# Nanobody variants against an HTH cro/C1-type domain-containing protein

The target was an HTH cro/C1-type domain-containing protein: MSALLKQAIEHWDFVAPLLQKPKNDDEYRIMAESVDELLEIIGRDENHPLKSLLLRMADLLEAYDAETYPDEPSDPKGMLAFLMEQHKLRQSDLPEVGTQSVVSEILSGKRELNVRQIKALCERFGCSPAVFMP

The starting nanobody, numbered sequentially along its chain, was: EVQLLESGGGEVQPGGSLRLSCAASGFIMSLVFMSWYRQAPGKQREWVSTISRSGRTYYAESVKGRFTISRDNAKNTLYLQMSSLRAEDTAVYYCAKVPYGAPPGDERGLSWGQGTLVTVKP

The two are predicted to dock like this:
């Protein structure tokens, strides 16, 4: 057994609460408060030795959040339909996407928007490509 | 000392777009959750959007599909890209540093900027 592992085993009960994903909201709150304290200690020091501990604890909090509050699925055709409704556009009013039949197929889910089409829509409507991507 | 400075507000026509910026100092933005809030005249401040450390994004239902939160960690700057603006979006917009324990929409414990005014003309 390595000396490092022996020390980790001897001190595990002391450090384990900061190195395991929370099981419930009370454990989450304690870890979150500890991360907030680490943020104060680190301040602006990009090379602070405790940054690695903070990042590990933050990853565990985010794993808990992902279980509790899943991301909404991307819906590019829904976003396109929304923009068309807000701007009162017909399917033929989107030459940057294609013909009326191409737009119809995208809205029905038979065809996906490609990168060129997303870029063109973002230029026209002033939005980030992220609103069209998963 | 934590400082947040919003900019990019102004007057815009309905259906228009604006990009808000929030310059942060006193902390490493890449390590924290950041949010946008807004307050219309005579109303309570309301949550708009949050971005997590890992880049996951969350939006209030009233702005989904129209607003995009993002950040540039190298510049320590948070952004809100607003499109399809409506009269109801008229408000002072605030940048906020969010404690890890704060659920979305919870104002307690936030550090705030001074705000930037967005006016959507009738």
């Amino acid at each position: 057994m390595s000396a490092l592992l022996k020390q980790a085993i001897e001190h595990w009960d002391f450090v384990a609460p900061l190195l395991q994903k929370p099981k419930n909201d009370d454990e989450y709150r304690i870890m979150a408060e500890s991360v907030d304290e680490l943020l104060e200690i680190i301040g602006r020091d990009e090379n602070h030795p405790l940054k690695s501990l903070l990042l590990r604890m933050a990853d565990l909090l985010e794993a808990y959040d992902a279980e509790t509050y899943p991301d909404e699925p991307s819906d590019p055709k829904g976003m396109l339909a929304f923009l068309m409704e807000q701007h009162k556009l017909r399917q033929s009013d989107l030459p940057e996407v294609g013909t009326q039949s191409v737009v119809s197929e995208i809205l029905s889910g038979k065809r996906e928007l490609n990168v060129r089409q997303i870029k063109a829509l973002c230029e026209r409507f002033g939005c980030s490509p992220a609103v069209f991507m998963p | 000392e934590v400082q947040l400075l919003e900019s990019g507000g102004g007057e815009v026509q309905p259906g228009g777009s604006l990009r808000l910026s929030c310059a942060a100092s006193g902390f490493i933005m890449s390590l924290v959750f950041m949010s946008w809030y807004r307050q219309a005249p005579g109303k309570q401040r309301e949550w708009v959007s949050t971005i997590s450390r890992s880049g996951r994004t969350y939006y209030a239902e009233s702005v989904k599909g129209r607003f995009t939160i993002s950040r540039d960690n190298a510049k320590n700057t948070l952004y809100l890209q607003m499109s399809s603006l409506r009269a109801e979006d008229t408000a002072v917009y605030y940048c906020a540093k969010v404690p890890y324990g704060a659920p979305p929409g919870d104002e307690r414990g936030l550090s705030w900027g001074q705000g930037t005014l967005v006016t959507v003309k009738p």

Every structure and change in binding described here was computed by a model, and none was measured.

1. The swap Leu31Phe, in the nanobody's CDR1 loop, lowered predicted affinity relative to the starting design, the first parent. Leu31 had rested against target Leu39, Leu54 and Leu55, a hydrophobic patch on helices that suited an aliphatic side chain. The model could not place the mutant confidently, so how the larger ring would have met that patch remained unclear.

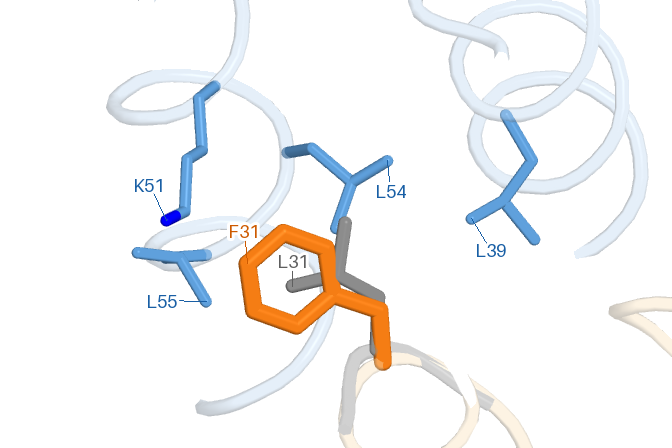
Leu31Phe laid onto the parent's pose, with the old side chain gray, the new one orange, and target Leu39, Lys51, Leu54 and Leu55 blue. Dashes in these pictures mark polar contacts in a single prediction; the text counts only contacts that most of the models share.

2. With Phe27Gly, also in CDR1, predicted binding was reduced. Phe27 had only grazed target Gly43 and Arg44, yet without it no reliable binding mode emerged. Glycine removes the side chain and frees the backbone, so the cost may have been a less well supported loop.

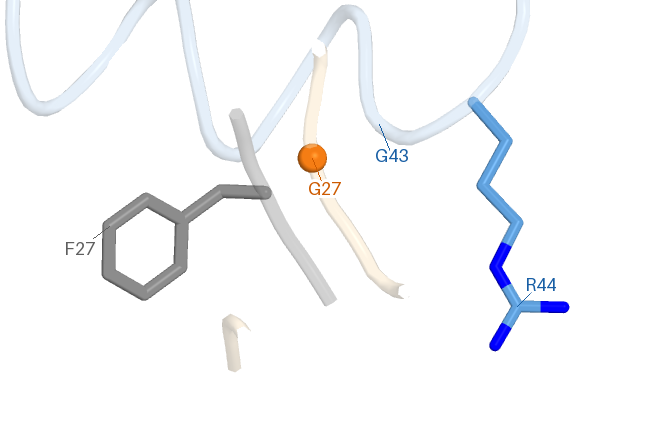
Phe27Gly beside target Gly43 and Arg44.

3. The Phe27Ser mutant was inferior to the parent by the score. The light contact with target Gly43 and Arg44 again gave way to an uncertain placement. Serine lacks glycine's unusual flexibility, which suggested that the two mutants shared a different problem, the loss of hydrophobic bulk.

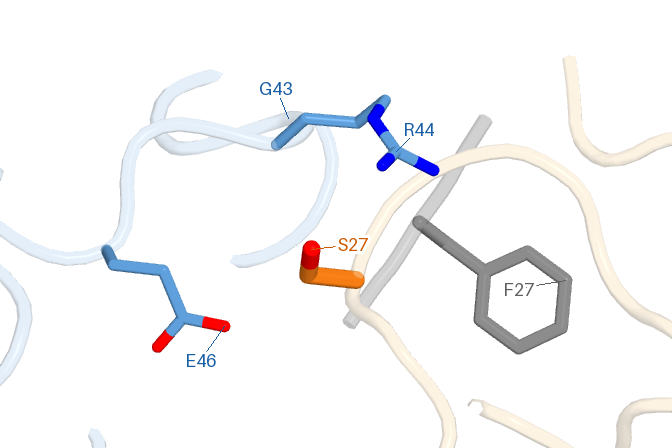
Phe27Ser superimposed on the parent's pose, near target Gly43, Arg44 and Glu46.

4. In CDR3, Tyr100Asn made the nanobody less likely to bind, by the model. Tyr100 had nestled among target Ala32, Val35, Leu39, Ala58 and Leu61 while its backbone hydrogen-bonded to target Asp36. The mutant gave no trustworthy complex to inspect, but a short, polar amide was probably a poor replacement for an aromatic ring on so nonpolar a surface.

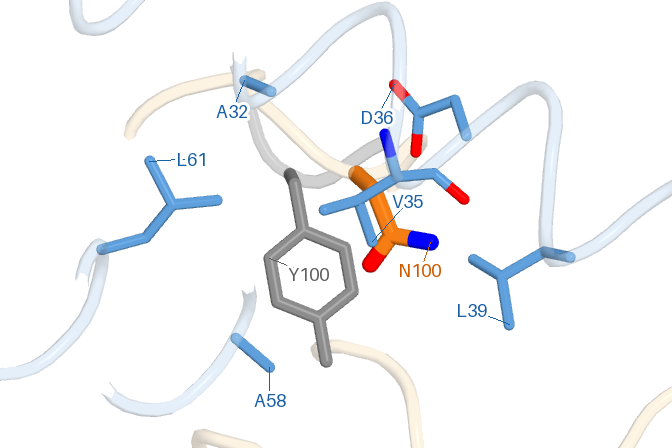
Tyr100Asn laid onto the parent's pose, among target Ala32, Val35, Asp36, Leu39, Ala58 and Leu61.

5. Predicted affinity fell with Ile28Leu in CDR1. Ile28 had leaned against Arg44 and Glu46 in a target loop, whereas the mutant's position on the target was uncertain. Leucine matches isoleucine in size but branches farther from the backbone, so side-chain shape may have mattered here.

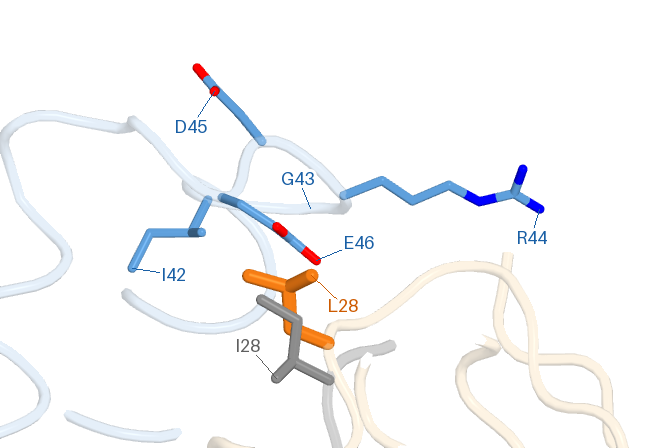
Ile28Leu alongside the target stretch from Ile42 to Glu46.

6. Phe27Met left predicted binding essentially unchanged, and the parent was kept. The nanobody shifted on the target, but methionine brushed target Gly43 and Arg44 much as phenylalanine had. Set beside glycine and serine, this implied that position 27 needed a sizeable hydrophobic side chain, though not necessarily a ring.

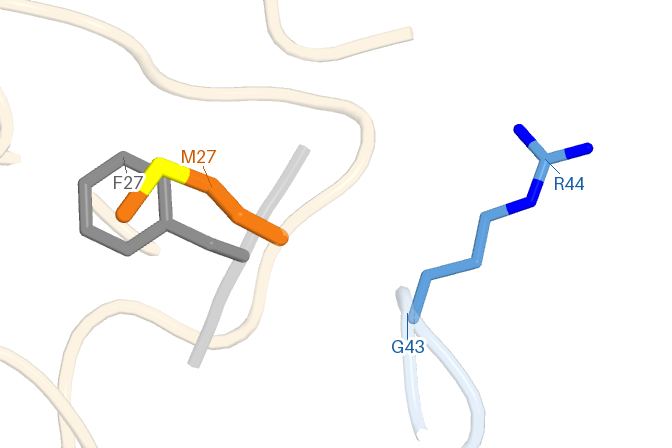
Phe27Met next to target Gly43 and Arg44.

7. The CDR1 swap Met34Ile was about level with the parent by the score and was not carried forward. Neither residue made a consistent contact with the target, although the pose moved. Exchanging one hydrophobic side chain for another appeared tolerable outside the contact surface.

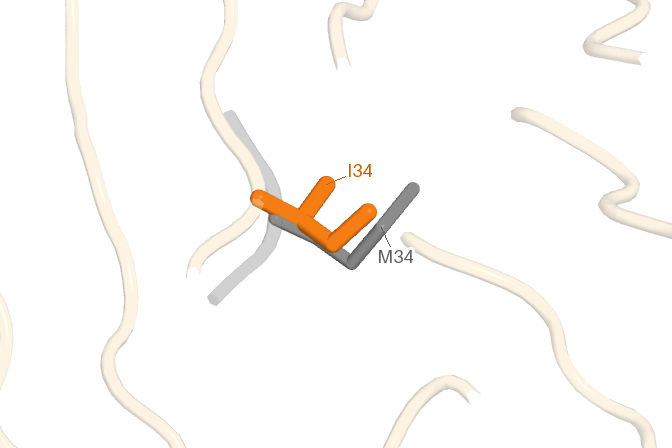
Met34Ile, with no target residue close enough to draw.

8. In CDR2, Ser54Arg made little difference to predicted affinity, so the parent stayed. Ser54 had hydrogen-bonded to target Glu62. In a shifted pose, arginine lay against that glutamate and formed salt bridges with both it and target Asp59. The charges were complementary, but the cost of desolvating and ordering a long side chain may have cancelled the benefit.

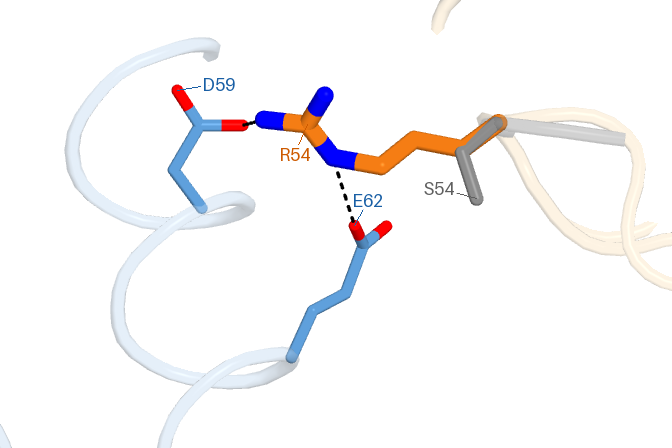
Ser54Arg with target Asp59 and Glu62, the parent laid onto the mutant's pose.

9. Tyr58Arg, also in CDR2, improved predicted binding, and this mutant became the parent. Tyrosine had no lasting contact with the target, whereas arginine formed a salt bridge with target Asp65. Its neighbors in the loop gained contacts too: Ser52 and the backbone of Ser54 hydrogen-bonded to target Glu62, and Arg56 paired with target Asp65. The added positive charge seemed to help settle CDR2 against this acidic stretch of helix.

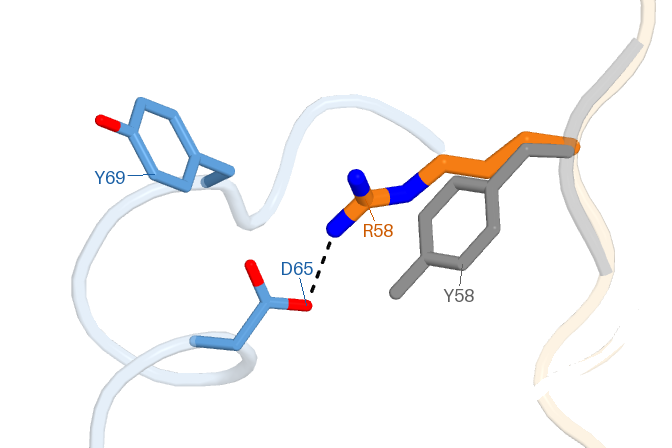
Tyr58Arg with target Asp65 and Tyr69, the parent laid onto the mutant's pose.

10. Predicted affinity was higher with Gly101Ser in CDR3, which joined Arg58 in the new parent. Glycine had offered only a backbone hydrogen bond to target Asp36. As the pose adjusted, serine kept that bond, added another to the same aspartate through its side chain, and fitted against target Ala32 and Glu33. A small hydroxyl-bearing residue was plausibly a good match for a carboxylate so close to the loop.

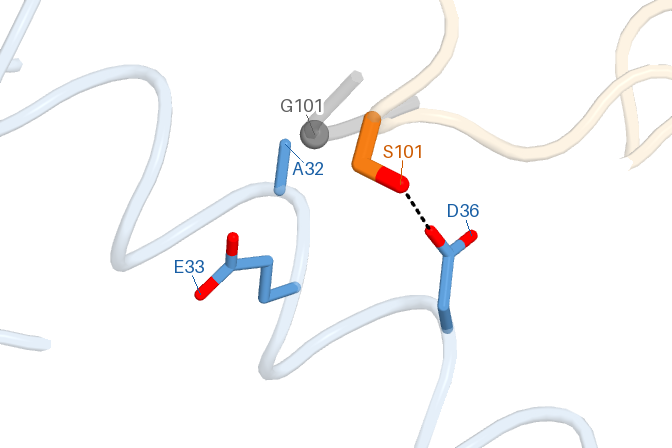
Gly101Ser facing target Ala32, Glu33 and Asp36.

11. The CDR2 mutant Ser52Asn was about as likely to bind as its parent, by the model, and was set aside. Serine's hydrogen bond to target Glu62 dwindled to a glancing contact, and the nanobody moved. Its Ser54 lost the backbone bond to target Glu62, Arg56 left target Ala66, and Arg58 lost its bridge to target Asp65, while Arg53 gained packing against target Glu62. The contacts did not explain why these losses cost so little.

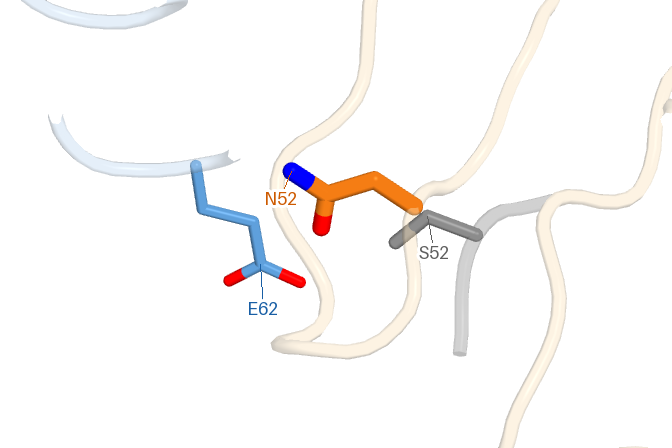
Ser52Asn beside target Glu62.

12. Tyr100Phe reduced predicted binding, so tyrosine stayed in CDR3. Phenylalanine sat on the same hydrophobic target residues and preserved the backbone bond to target Asp36, though the pose shifted. The contacts therefore offered no clear cause. Together with the asparagine mutant, the result hinted that both the ring and its hydroxyl mattered.

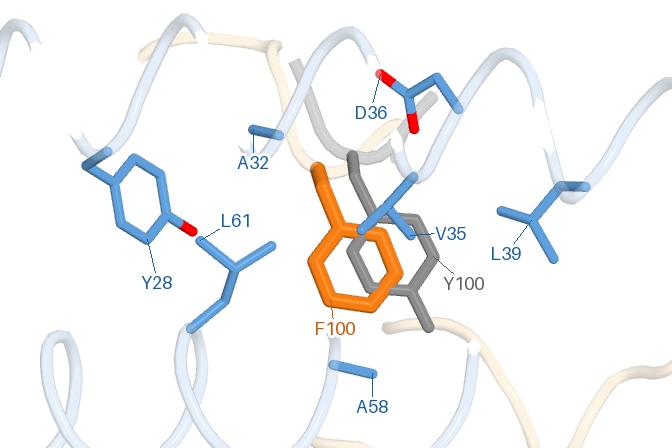
Tyr100Phe among target Tyr28, Ala32, Val35, Asp36, Leu39, Ala58 and Leu61.

13. Ser54Arg, now on the parent carrying Arg58 and Ser101, left predicted affinity about the same and was not retained. Serine's two hydrogen bonds to target Glu62 were replaced by packing against it and salt bridges to target Asp59 and Glu62. The pose changed, and the nanobody's Arg58 lost its bridge to target Asp65. The swap seemed to trade one set of polar contacts for another of similar worth.

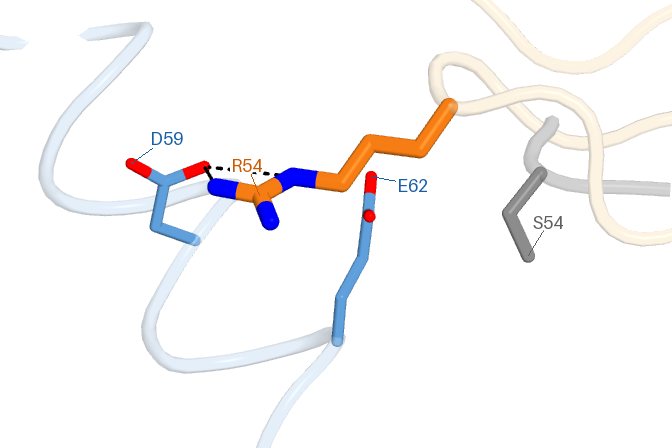
Ser54Arg near target Asp59 and Glu62.

14. Met29Phe, in CDR1, was superior by the score and was carried into the parent. Neither side chain touched the target consistently. The nanobody repositioned, and its Arg56 and Arg58 both lost their salt bridges to target Asp65, so the contacts did not account for the gain. One possibility was that phenylalanine supported the loop better from within the nanobody.

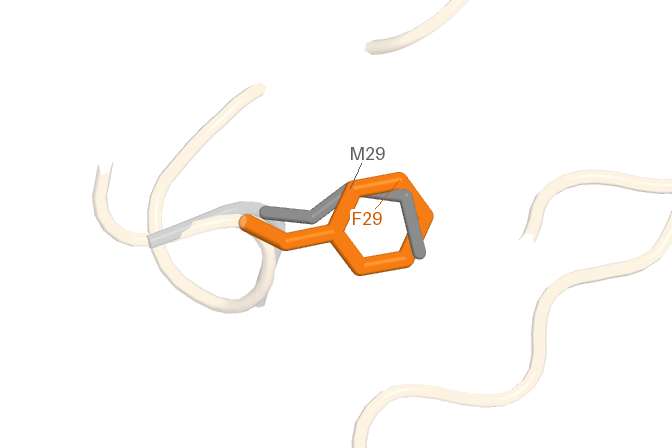
Met29Phe with the parent laid onto the mutant's pose and no target residue near enough to draw.

15. Predicted binding held roughly steady with Phe33His in CDR1, and the parent was kept. Phenylalanine had skimmed target Asp65, while histidine found no regular partner. The pose moved and the nanobody's Ser52 lost its hydrogen bond to target Glu62. As with Ser52Asn, that single bond appeared dispensable.

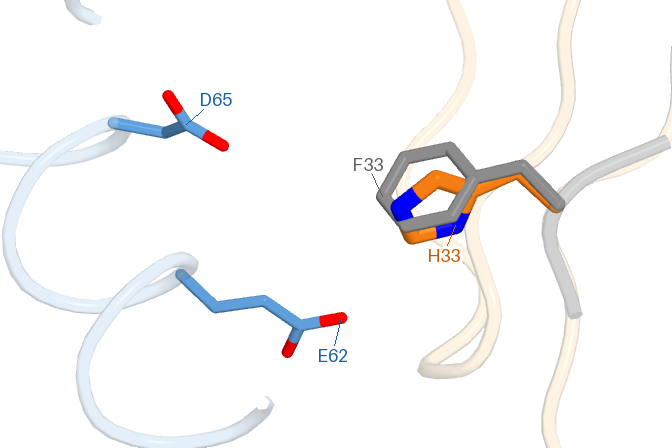
Phe33His near target Glu62 and Asp65.

16. The CDR3 swap Ser101Arg gave lower predicted affinity and was dropped. Arginine kept the backbone bond to target Asp36 and the contact with target Glu33. It replaced serine's side-chain hydrogen bond with a salt bridge and packing against the aspartate, but lost the contact with target Ala32. A compact fit apparently counted for more here than an opposite charge.

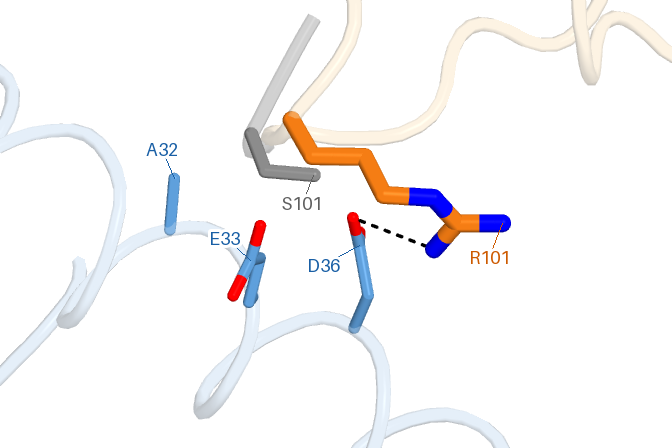
Ser101Arg facing target Ala32, Glu33 and Asp36.

17. Leu31Phe, on the parent carrying Phe29, Arg58 and Ser101, left predicted binding about unchanged, and leucine stayed. In a shifted pose, the ring contacted target Leu39, Lys51, Leu54 and Leu55, just as leucine had. The same swap had hurt the starting design, which suggested that tolerance for the ring depended on the rest of the nanobody.

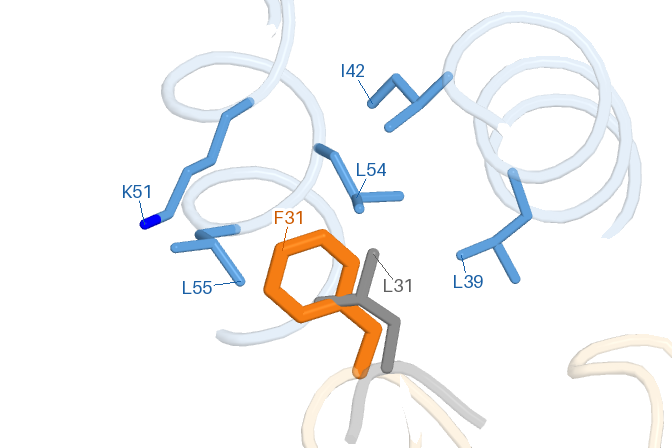
Leu31Phe with target Leu39, Ile42, Lys51, Leu54 and Leu55.

The best design overall combined Met29Phe, Tyr58Arg and Gly101Ser. It was far superior to the start by the score, and its interface was predicted with moderate confidence. Its sequence was: EVQLLESGGGEVQPGGSLRLSCAASGFIFSLVFMSWYRQAPGKQREWVSTISRSGRTRYAESVKGRFTISRDNAKNTLYLQMSSLRAEDTAVYYCAKVPYSAPPGDERGLSWGQGTLVTVKP

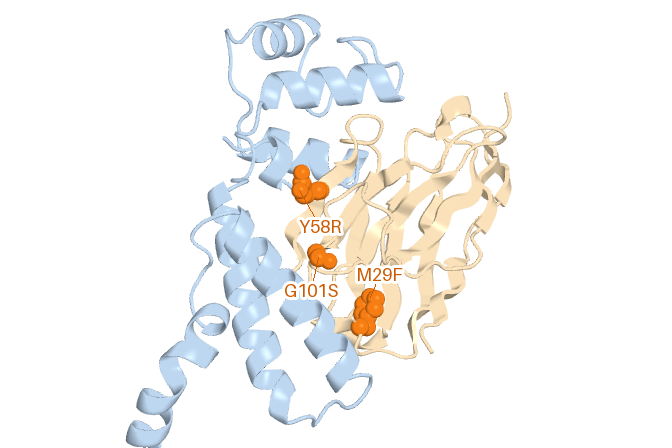
The whole final complex, with the target pale blue, the nanobody pale orange, and the side chains from Met29Phe, Tyr58Arg and Gly101Ser as orange spheres.

The predictions favored a binder that covered the target's hydrophobic helical surface and met the surrounding acids with polar groups. On the nanobody, Tyr100 covered much of that surface, Leu31 and Val32 joined it at target Leu39, and the branched Ile28 rested on the target's Arg44 and Glu46. Position 101 did best with a small hydrogen-bond donor, serine, facing target Asp36.

In CDR2, the model favored serines and arginines. Ser52 and Ser54 hydrogen-bonded to target Glu62, while Arg53 lay across target Leu55 and Ala58 and bridged to target Asp59 and Glu62. Arg56 reached target Ala66, the Tyr69 backbone and Asp71, and framework Lys64 paired with target Glu72. Arginine was preferred to tyrosine at nanobody position 58, although its salt bridge did not persist. CDR1 also benefited from hydrophobic bulk with little or no target contact: phenylalanine or methionine at 27, and phenylalanine at 29.

The predictions argued against small residues at nanobody position 27, leucine at 28, asparagine or phenylalanine at 100, and arginine at 101. Phenylalanine at 31 was neutral at best, and extra salt bridges alone were no guarantee of higher predicted affinity.